User: The target is a bacterial DUF1249 domain-containing protein, possibly just one domain of it, and the binder is a 75-residue minibinder.

Target sequence: MENKEKYLELKEFHFLCEKNYLLFSQLLPDLQKEKTLSFGIPLGNFKLNEVSIYLSEVSKFTSDIKICFSAELSEKIEIEVRLYHEAKMCEVIRFQGFHQSLISIFPSKIKFGFTKDEKFQWNSFLNKFLIICKESGRSLENFIPSRI

Starting binder: PLSEDELERIREIFRRHGIDPEAAEEALAFVASDVAEGEITQRKAAVYLKIQLGLTREQYDEVHEVKKEGWEAAQ

Predicted complex (target, then binder):
Amino acid sequence: MENKEKYLELKEFHFLCEKNYLLFSQLLPDLQKEKTLSFGIPLGNFKLNEVSIYLSEVSKFTSDIKICFSAELSEKIEIEVRLYHEAKMCEVIRFQGFHQSLISIFPSKIKFGFTKDEKFQWNSFLNKFLIICKESGRSLENFIPSRI
Amino acid sequence: PLSEDELERIREIFRRHGIDPEAAEEALAFVASDVAEGEITQRKAAVYLKIQLGLTREQYDEVHEVKKEGWEAAQ
């Protein structure tokens, strides 16, 4: 559509990238230091037990996060995210295992802009996933939850 | 805000890498407008350009170095 709609869509996408960065900062106390985090979450009809988050430094101003979990039928899902610390924004740079039915793991009535490009859908999935991690994450017995 | 010298350095980076000139000018106009209106910081401008134009990491790093030099001088 015209310039006004393009501006609004771009601003919505950038705001989503900022929200996801904030969620990561709430889950991981120091985003600029390498670390690994594992915890359990309940999702939809799947027995999703363990989520692993690996944070690595790429440069002084950027880090990468890899999120790994299993979906239905032991399907392995990997989400790679690049963090831009100066901007306090992030974006999904690779999503292995994404498919349309994967969003069924979330509670019903989640609305997505299904005509949006693939990157919008990836980052929207990440947003909902991180909210669930924050709200429903459970410690593994050898894990201290307050460090999430 | 982005100086005209910084904008021209960024345009040269885009030309060297074969970024579509029309898309590049649209993205720069969008970012420059938002920076001037205070909607985004200069530090976010490079990330916005990366995302809007689909820049490779190498292209983003070159744009970021232009902004870093200007940003440090303005501190």
């Amino acid at each position: 559509m015209e310039n006004k709609e393009k501006y609004l869509e771009l601003k919505e996408f950038h705001f989503l990238c900022e929200k996801n960065y904030l969620l990561f900062s709430q889950l991981l106390p120091d985003l600029q230091k390498e670390k690994t985090l594992s915890f359990g979450i309940p999702l939809g009809n799947f027995k999703l037990n363990e989520v692993s988050i690996y944070l690595s430094e790429v440069s002084k101003f950027t880090s990468d996060i890899k999120i790994c979990f299993s979906a239905e039928l032991s399907e392995k899902i990997e989400i790679e995210v690049r963090l831009y610390h100066e901007a306090k924004m992030c974006e999904v740079i690779r999503f292995q295992g994404f498919h349309q039915s994967l969003i069924s793991i979330f509670p019903s009535k989640i609305k997505f802009g299904f005509t949006k490009d693939e990157k919008f859908q990836w980052n929207s999935f990440l947003n909902k996933f991180l909210i669930i991690c924050k709200e429903s994450g459970r410690s593994l017995e050898n894990f201290i939850p307050s460090r999430i | 805000p982005l100086s005209e010298d910084e904008l021209e350095r960024i345009r040269e980076i885009f030309r060297r890498h074969g970024i579509d000139p029309e898309a590049a000018e649209e993205a720069l106009a969008f970012v420059a407008s938002d920076v001037a209106e205070g909607e985004i910081t200069q530090r976010k401008a490079a990330v916005y350009l990366k995302i809007q134009l689909g820049l490779t990491r190498e292209q983003y790093d070159e744009v970021h170095e232009v902004k870093k030099e200007g940003w440090e001088a303005a501190q």

What is the site like?

Advisor: It spans the target's N-terminal helix, around Tyr7, Leu10 and His14, and neighbouring strands and turns, around Phe61, Tyr84 and Glu91, mixing hydrophobic and charged side chains. All structures and binding effects here are model predictions, so experiments might show something different.

User: What happens with Glu26→Met, Phe30→Leu, Glu39→Phe and Val47→Leu in the binder?

Advisor: Predicted affinity is lower, so the starting sequence remains the working design. Neither it nor this mutant can be placed reliably on the target, which leaves no contacts to explain the drop.

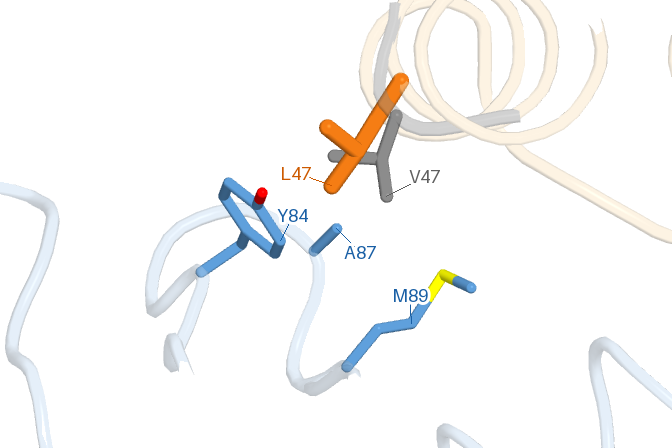
Binder Val47→Leu with target Tyr84, Ala87 and Met89; close-ups show the old side chain in gray, the new in orange and target residues in blue. The close-ups each come from a single predicted structure, whose polar contacts are dashed; the discussion ignores those that don't recur across predictions.

User: And Glu39→Leu with Val47→Met?

Advisor: The modelled interaction gets weaker. Both replacements add hydrophobic bulk, in a loop and in helix 3 respectively, but the binding position stays uncertain and the cause is unclear.

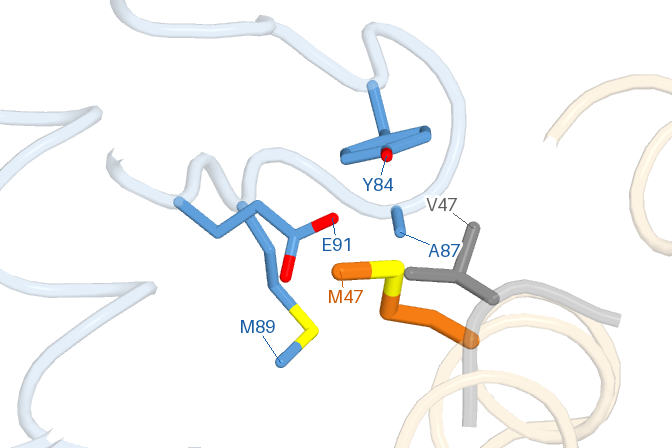
Binder Val47→Met with target Tyr84, Ala87, Met89 and Glu91.

User: What about Arg43→Lys in helix 3?

Advisor: It is predicted to be neutral and is not kept. The positive charge is preserved, and the binder still lacks a dependable placement.

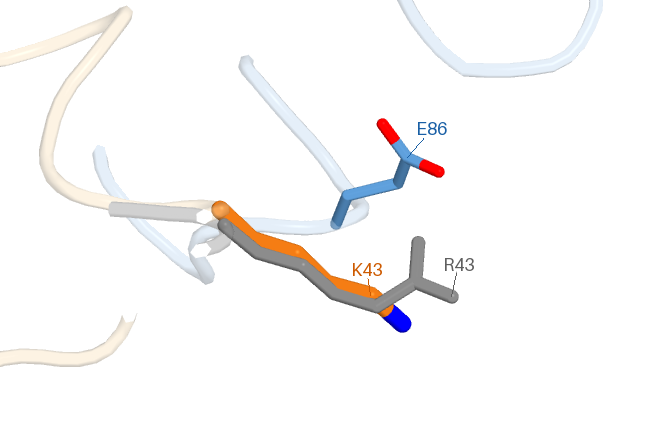
Binder Arg43→Lys with target Glu86.

User: How does Ile51→His with Arg57→Lys fare?

Advisor: Predicted affinity is far higher, and this becomes the working design. The binder now has a defined position. His51, in helix 3, rests against target Leu10 and Glu91 and hydrogen-bonds to target His14 and Glu91. Lys57, in helix 4, lies against target Val58 and Arg82.

Unlike isoleucine, histidine combines a flat ring with nitrogens that can donate or accept hydrogen bonds. That plausibly suits this partly polar spot between helix and strand, though the two replacements share the credit.

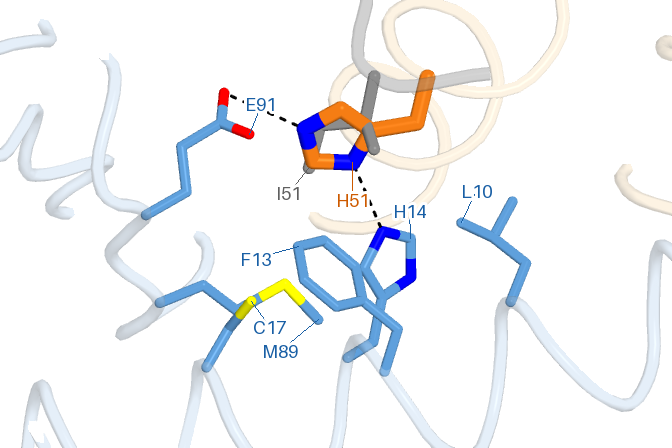
Binder Ile51→His with target Leu10, Phe13, His14 and Glu91.

User: What do Pro1→Met, Arg43→Lys and Gln52→Leu do?

Advisor: The modelled interaction gets stronger, and all three carry forward. Leu52, in helix 3, meets target Tyr7 and Leu10 as glutamine did, but offers these greasy neighbours a nonpolar surface. Binder Tyr48 also gains contact with target Leu10. Lys43 only grazes target Glu86, which arginine leaned on, and position 1 has no lasting contact either way. Leu52 is the likeliest contributor, but it is not isolated.

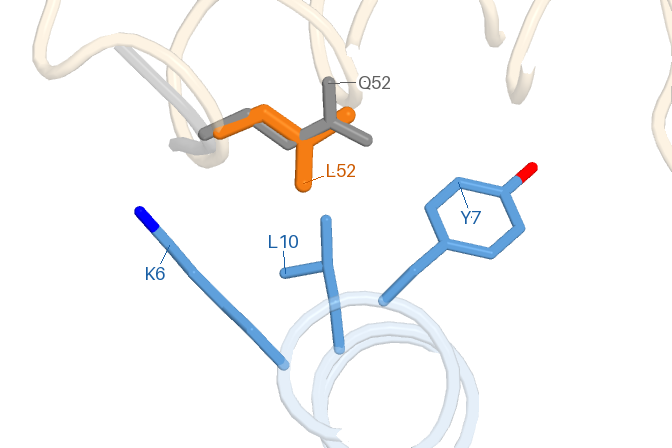
Binder Gln52→Leu with target Lys6, Tyr7 and Leu10.

User: Take Phe30→Tyr, Asp34→Glu, Glu37→Arg and Tyr60→Phe.

Advisor: The set is predicted to be beneficial and joins the working design. In helix 2, Tyr30 keeps contact with target Tyr7 but lets go of target Asn3 and Lys4. Glu34 retains the salt bridge to target Lys11 while losing aspartate's hydrogen bond and packing with target Tyr7. Position 37 stays clear of the target.

Binder Phe60 sits against target Tyr84, as tyrosine did. Elsewhere, binder His51 gains target Phe13, while binder Glu26 and Tyr48 lose contact with target Asn3 and Tyr7, respectively. These mixed changes do not clearly explain the gain.

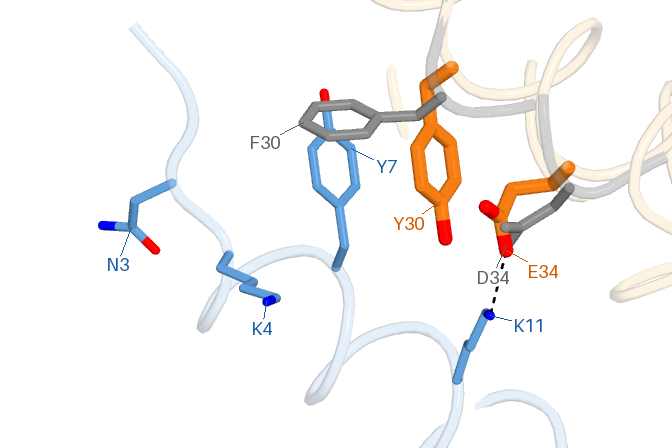
Binder Phe30→Tyr and Asp34→Glu with target Asn3, Lys4, Tyr7 and Lys11.

User: Does Glu22→Arg in helix 2 change anything?

Advisor: Predicted affinity is about the same, and the working design stands. Neither side chain holds a contact with the target, which probably explains why reversing the charge is tolerated. Binder Tyr48 slips away from target Lys11 without evident cost.

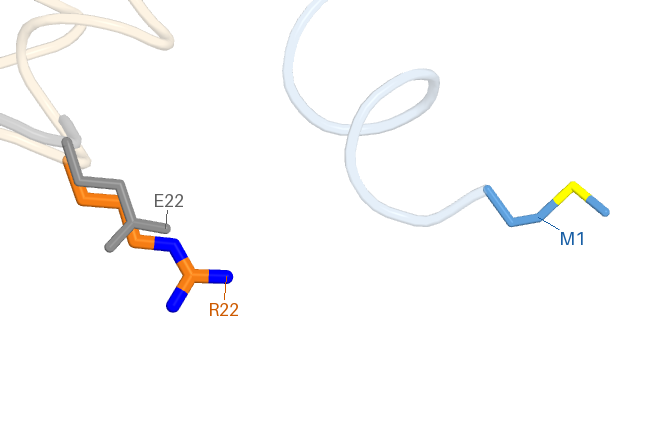
Binder Glu22→Arg with target Met1.

User: And Phe60→Thr in helix 4?

Advisor: This is predicted to be neutral, so phenylalanine stays. The small threonine gives up the ring's contact with target Tyr84, while binder Asp61 gains a hydrogen bond to target Ser59 and contact with target Phe61. Either those compensate, or the ring contributes little.

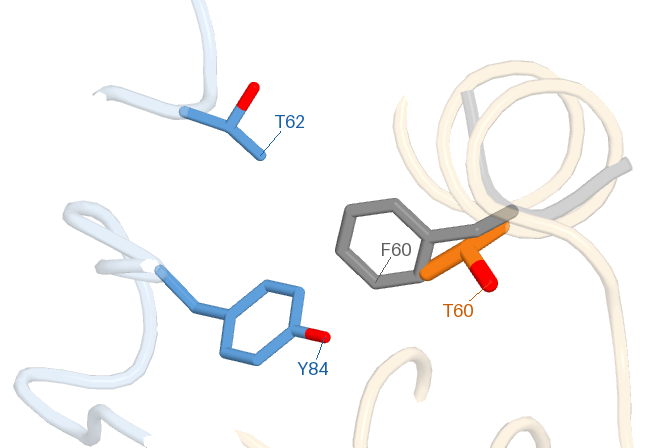
Binder Phe60→Thr with target Thr62 and Tyr84.

User: What comes of Glu39→Ala with Lys44→Tyr?

Advisor: The modelled interaction gets much weaker, and the mutant is dropped. Lys44, in helix 3, forms a salt bridge with target Glu18 while lying along target Ala87 and Met89. Tyrosine keeps that packing and hydrogen-bonds to target Glu18, but cannot pair charges with it, which may be the main cost.

Position 39 only brushes target Lys11 in either form. Binder Arg37 also ends up near that lysine, a possible repulsion, and binder Tyr48 loses contact with it. New contacts from binder Lys43 and His64 to target Glu86 do not make up the difference.

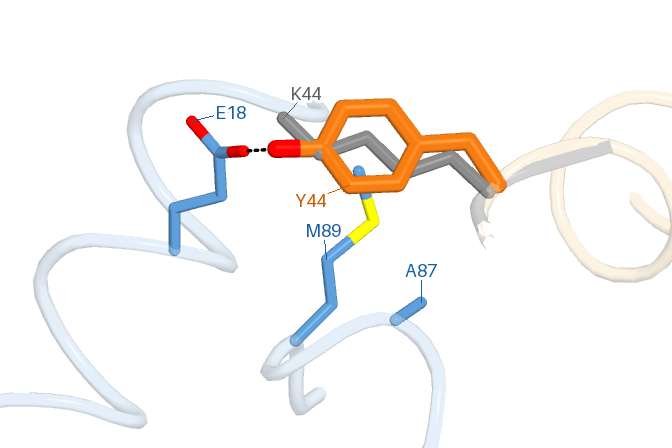
Binder Lys44→Tyr with target Glu18, Ala87 and Met89.

User: How about Glu26→Asp, Glu39→Asn, Lys50→Glu and Glu65→Lys?

Advisor: Predicted affinity falls far lower, and the working design is unchanged. The mutant has no reliable placement, so only the old contacts offer clues. Binder Glu26 and Glu39 make slight contact, whereas Lys50 in helix 3 pairs with target Glu91, and Glu65 in helix 4 with target Lys60. Reversing both charges would turn attractions into repulsions, a plausible cause.

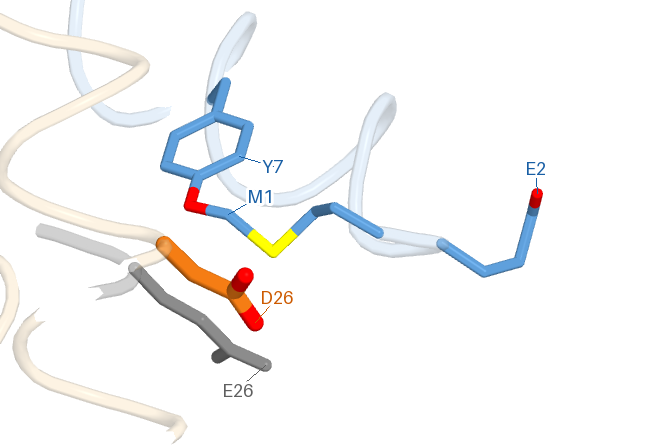
Binder Glu26→Asp with target Met1, Glu2 and Tyr7.

User: What is the effect of Ile40→Thr, Lys44→Glu, Asp61→Glu and Glu65→Arg?

Advisor: Together they are predicted to be strongly deleterious, and none is kept. Binder Glu44 still lies along target Ala87 and Met89, but now faces the like charge of target Glu18. Binder Arg65 stays against target Phe61 without the salt bridge to target Lys60.

Binder Thr40 loses a faint contact with target Lys11, and binder Glu61 gains a hydrogen bond to target Thr62. Binder Lys57 also leaves target Val58 and sits near the positive target Arg82. Charge mismatch seems the likeliest explanation.

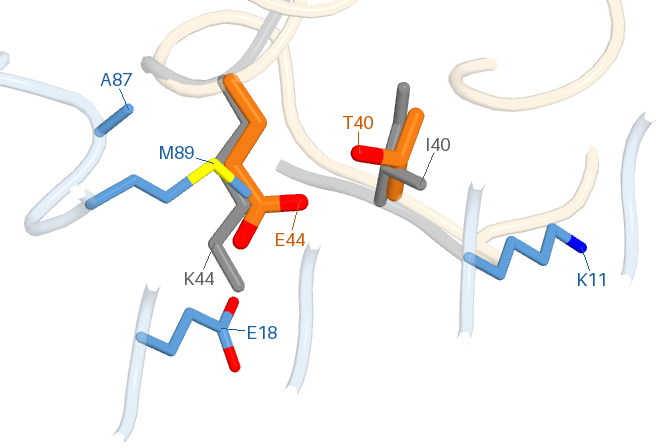
Binder Lys44→Glu and Ile40→Thr with target Lys11, Glu18, Ala87 and Met89.

User: And Glu22→Arg, Glu34→Pro and Glu39→Asp?

Advisor: The modelled interaction is far weaker, so these are set aside. Pro34 loses the salt bridge to target Lys11, and proline, lacking a backbone amide hydrogen, may also distort helix 2. Binder Asp39 and Tyr48 lose touch with the same lysine. Arg22 again makes no lasting contact and is predicted to be neutral alone, so suspicion falls on the other two replacements, especially the proline.

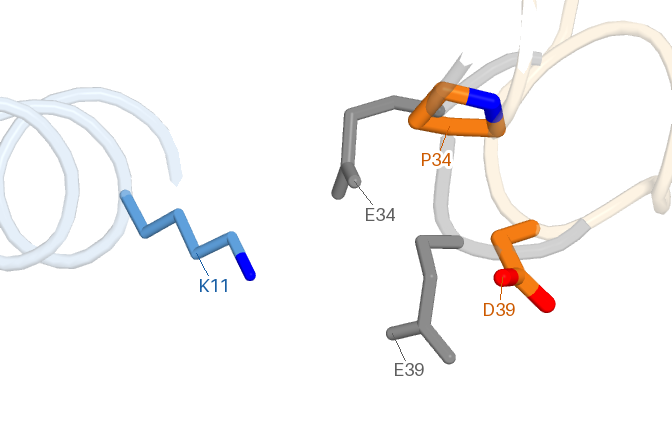
Binder Glu34→Pro and Glu39→Asp with target Lys11.

User: What does Lys67→Leu in helix 4 do?

Advisor: Predicted affinity is higher, and Leu67 enters the working design. Neither residue keeps a contact with the target, so the interface does not explain this. An effect on the binder's own fold is possible, but that is conjecture.

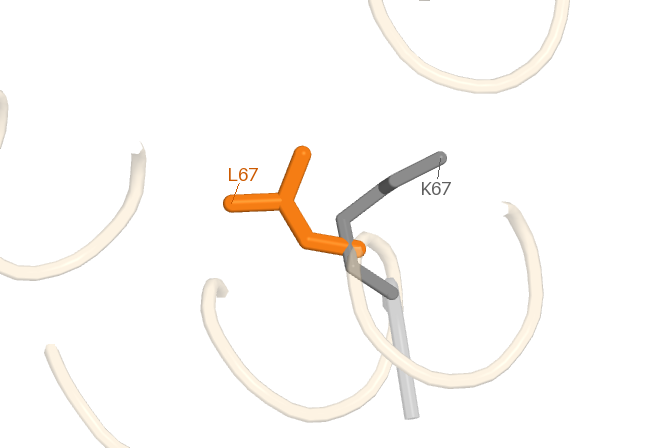
Binder Lys67→Leu, with no target residue close enough to draw.

User: What about Lys43→Arg, restoring the original residue?

Advisor: The modelled interaction is essentially unchanged, and lysine stays. Arginine makes a salt bridge with target Glu86, where lysine only skims target Glu86 and Ala87. An added charge pair need not help, perhaps because it must compete with water.

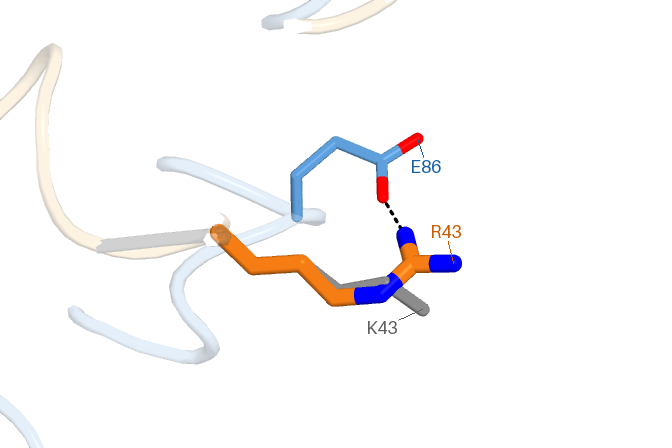
Binder Lys43→Arg with target Glu86.

User: Consider Val47→Asn, Lys50→Arg, Phe60→Glu and Asp61→Phe.

Advisor: This mutant is predicted to be highly deleterious and is not adopted. Binder Val47 nestles against target Tyr84 and Met89, while the polar asparagine keeps only the methionine. Arg50 preserves lysine's contact with target Tyr84 and its salt bridge to target Glu91. Binder Glu60 puts a charge against target Phe61 and Tyr84, and the binder's new Phe61 loses aspartate's hydrogen bond to target Ser59.

Elsewhere, binder His51 packs less against target Glu91, and binder Glu65 loses its salt bridge. Polar groups on a hydrophobic patch may be responsible, but no replacement can be singled out.

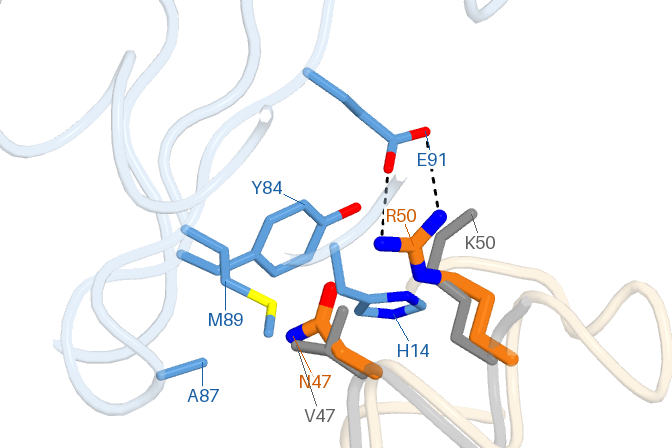
Binder Val47→Asn and Lys50→Arg with target Tyr84, Met89 and Glu91.

User: How do Tyr30→Ile, Lys43→His and Tyr48→Asn turn out?

Advisor: Predicted affinity is much lower, so the working design stays. The binder's placement becomes uncertain. Beforehand, Tyr30 touches target Tyr7, Tyr48 in helix 3 covers target Leu10 and His14, and Lys43 makes only marginal contact. Removing both rings probably strips away packing against the target's N-terminal helix.

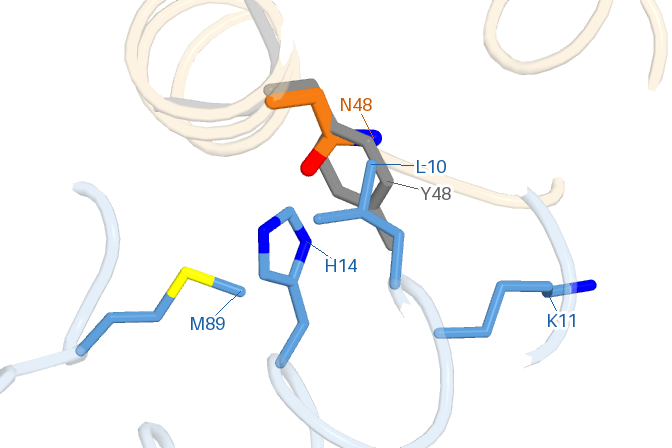
Binder Tyr48→Asn with target Leu10, Lys11, His14 and Met89.

User: And Lys50→Tyr, His51→Leu and Phe60→Arg?

Advisor: The modelled interaction gets far weaker, and they are not retained. No trustworthy complex emerges, but the chemistry suggests a reason: tyrosine cannot reproduce Lys50's salt bridge to target Glu91, and leucine cannot make His51's hydrogen bonds to target His14 and Glu91. Arg60 also substitutes a charge for the ring beside target Thr62 and Tyr84.

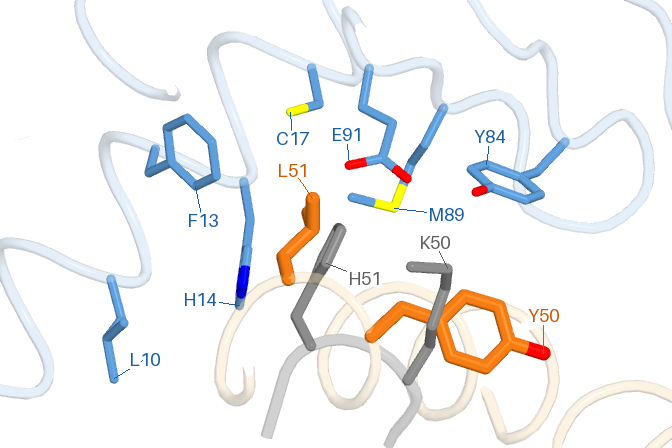
Binder His51→Leu and Lys50→Tyr with target Phe13, His14, Tyr84 and Glu91.

User: What happens with Ile40→Val, Val47→Ala, Lys50→Met and Leu52→Lys?

Advisor: They are predicted to be severely deleterious and are left out. Without a dependable placement, the reasons are inferred from the old contacts. Ala47 offers less surface to target Tyr84 and Met89, Met50 has no charge for target Glu91, and Lys52 would bring one beside target Tyr7 and Leu10. Binder Ile40, in the loop, has no lasting contact to lose.

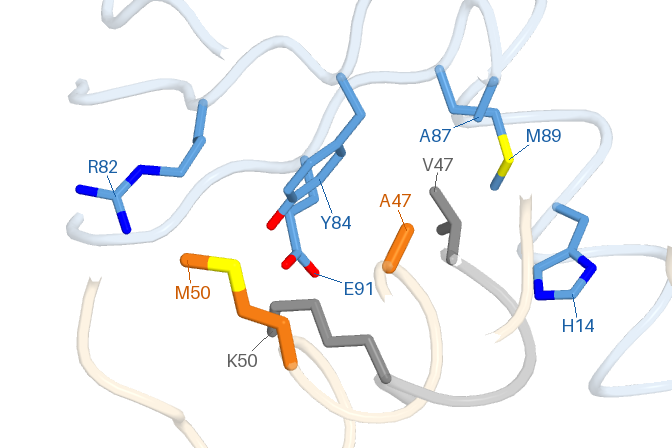
Binder Lys50→Met and Val47→Ala with target Tyr84, Met89 and Glu91.

User: Which design is best overall?

Advisor: It is the working design completed by Lys67→Leu, with a confidently modelled interface and far higher predicted affinity than the start. It also carries Pro1→Met, Phe30→Tyr, Asp34→Glu, Glu37→Arg, Arg43→Lys, Ile51→His, Gln52→Leu, Arg57→Lys and Tyr60→Phe.

Final binder: MLSEDELERIREIFRRHGIDPEAAEEALAYVASEVARGEITQKKAAVYLKHLLGLTKEQFDEVHEVLKEGWEAAQ

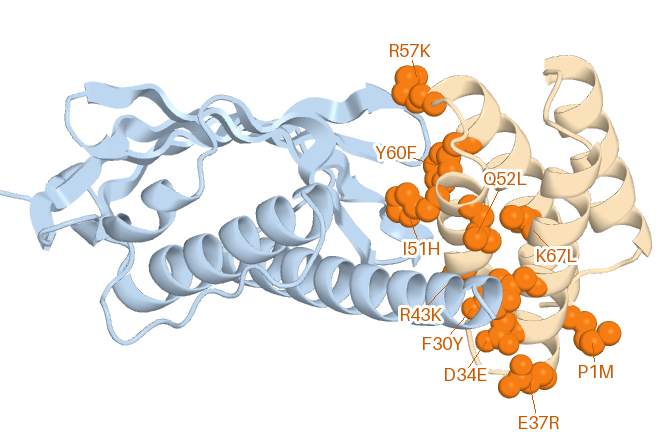
The final complex, with the target pale blue, the binder pale orange and side chains that differ from the start as orange spheres.

User: So what does this target want from a binder?

Advisor: The predictions favor an interface centred on binder helix 3, with a histidine at 51 that both packs and hydrogen-bonds at target His14 and Glu91. Around it they favor hydrophobic or aromatic side chains: binder Val47 against target Tyr84 and Met89, and binder Tyr30, Tyr48 and Leu52 along target Tyr7, Leu10 and His14. Helix 4 extends the interface from Lys57, beside target Val58, to His64, Lys68 and Trp71, around target Phe61 and Glu86.

They also favor matched charges: positive at binder 44 and 50 for target Glu18 and Glu91, and negative at binder 34 and 65 for target Lys11 and Lys60. Binder positions 22, 43 and 60 tolerate the single replacements tried. The changes to avoid are removing or reversing those matched charges, putting proline at 34, and placing small or polar residues on the hydrophobic contacts of helix 3, though these warnings all rest on mutants with several replacements.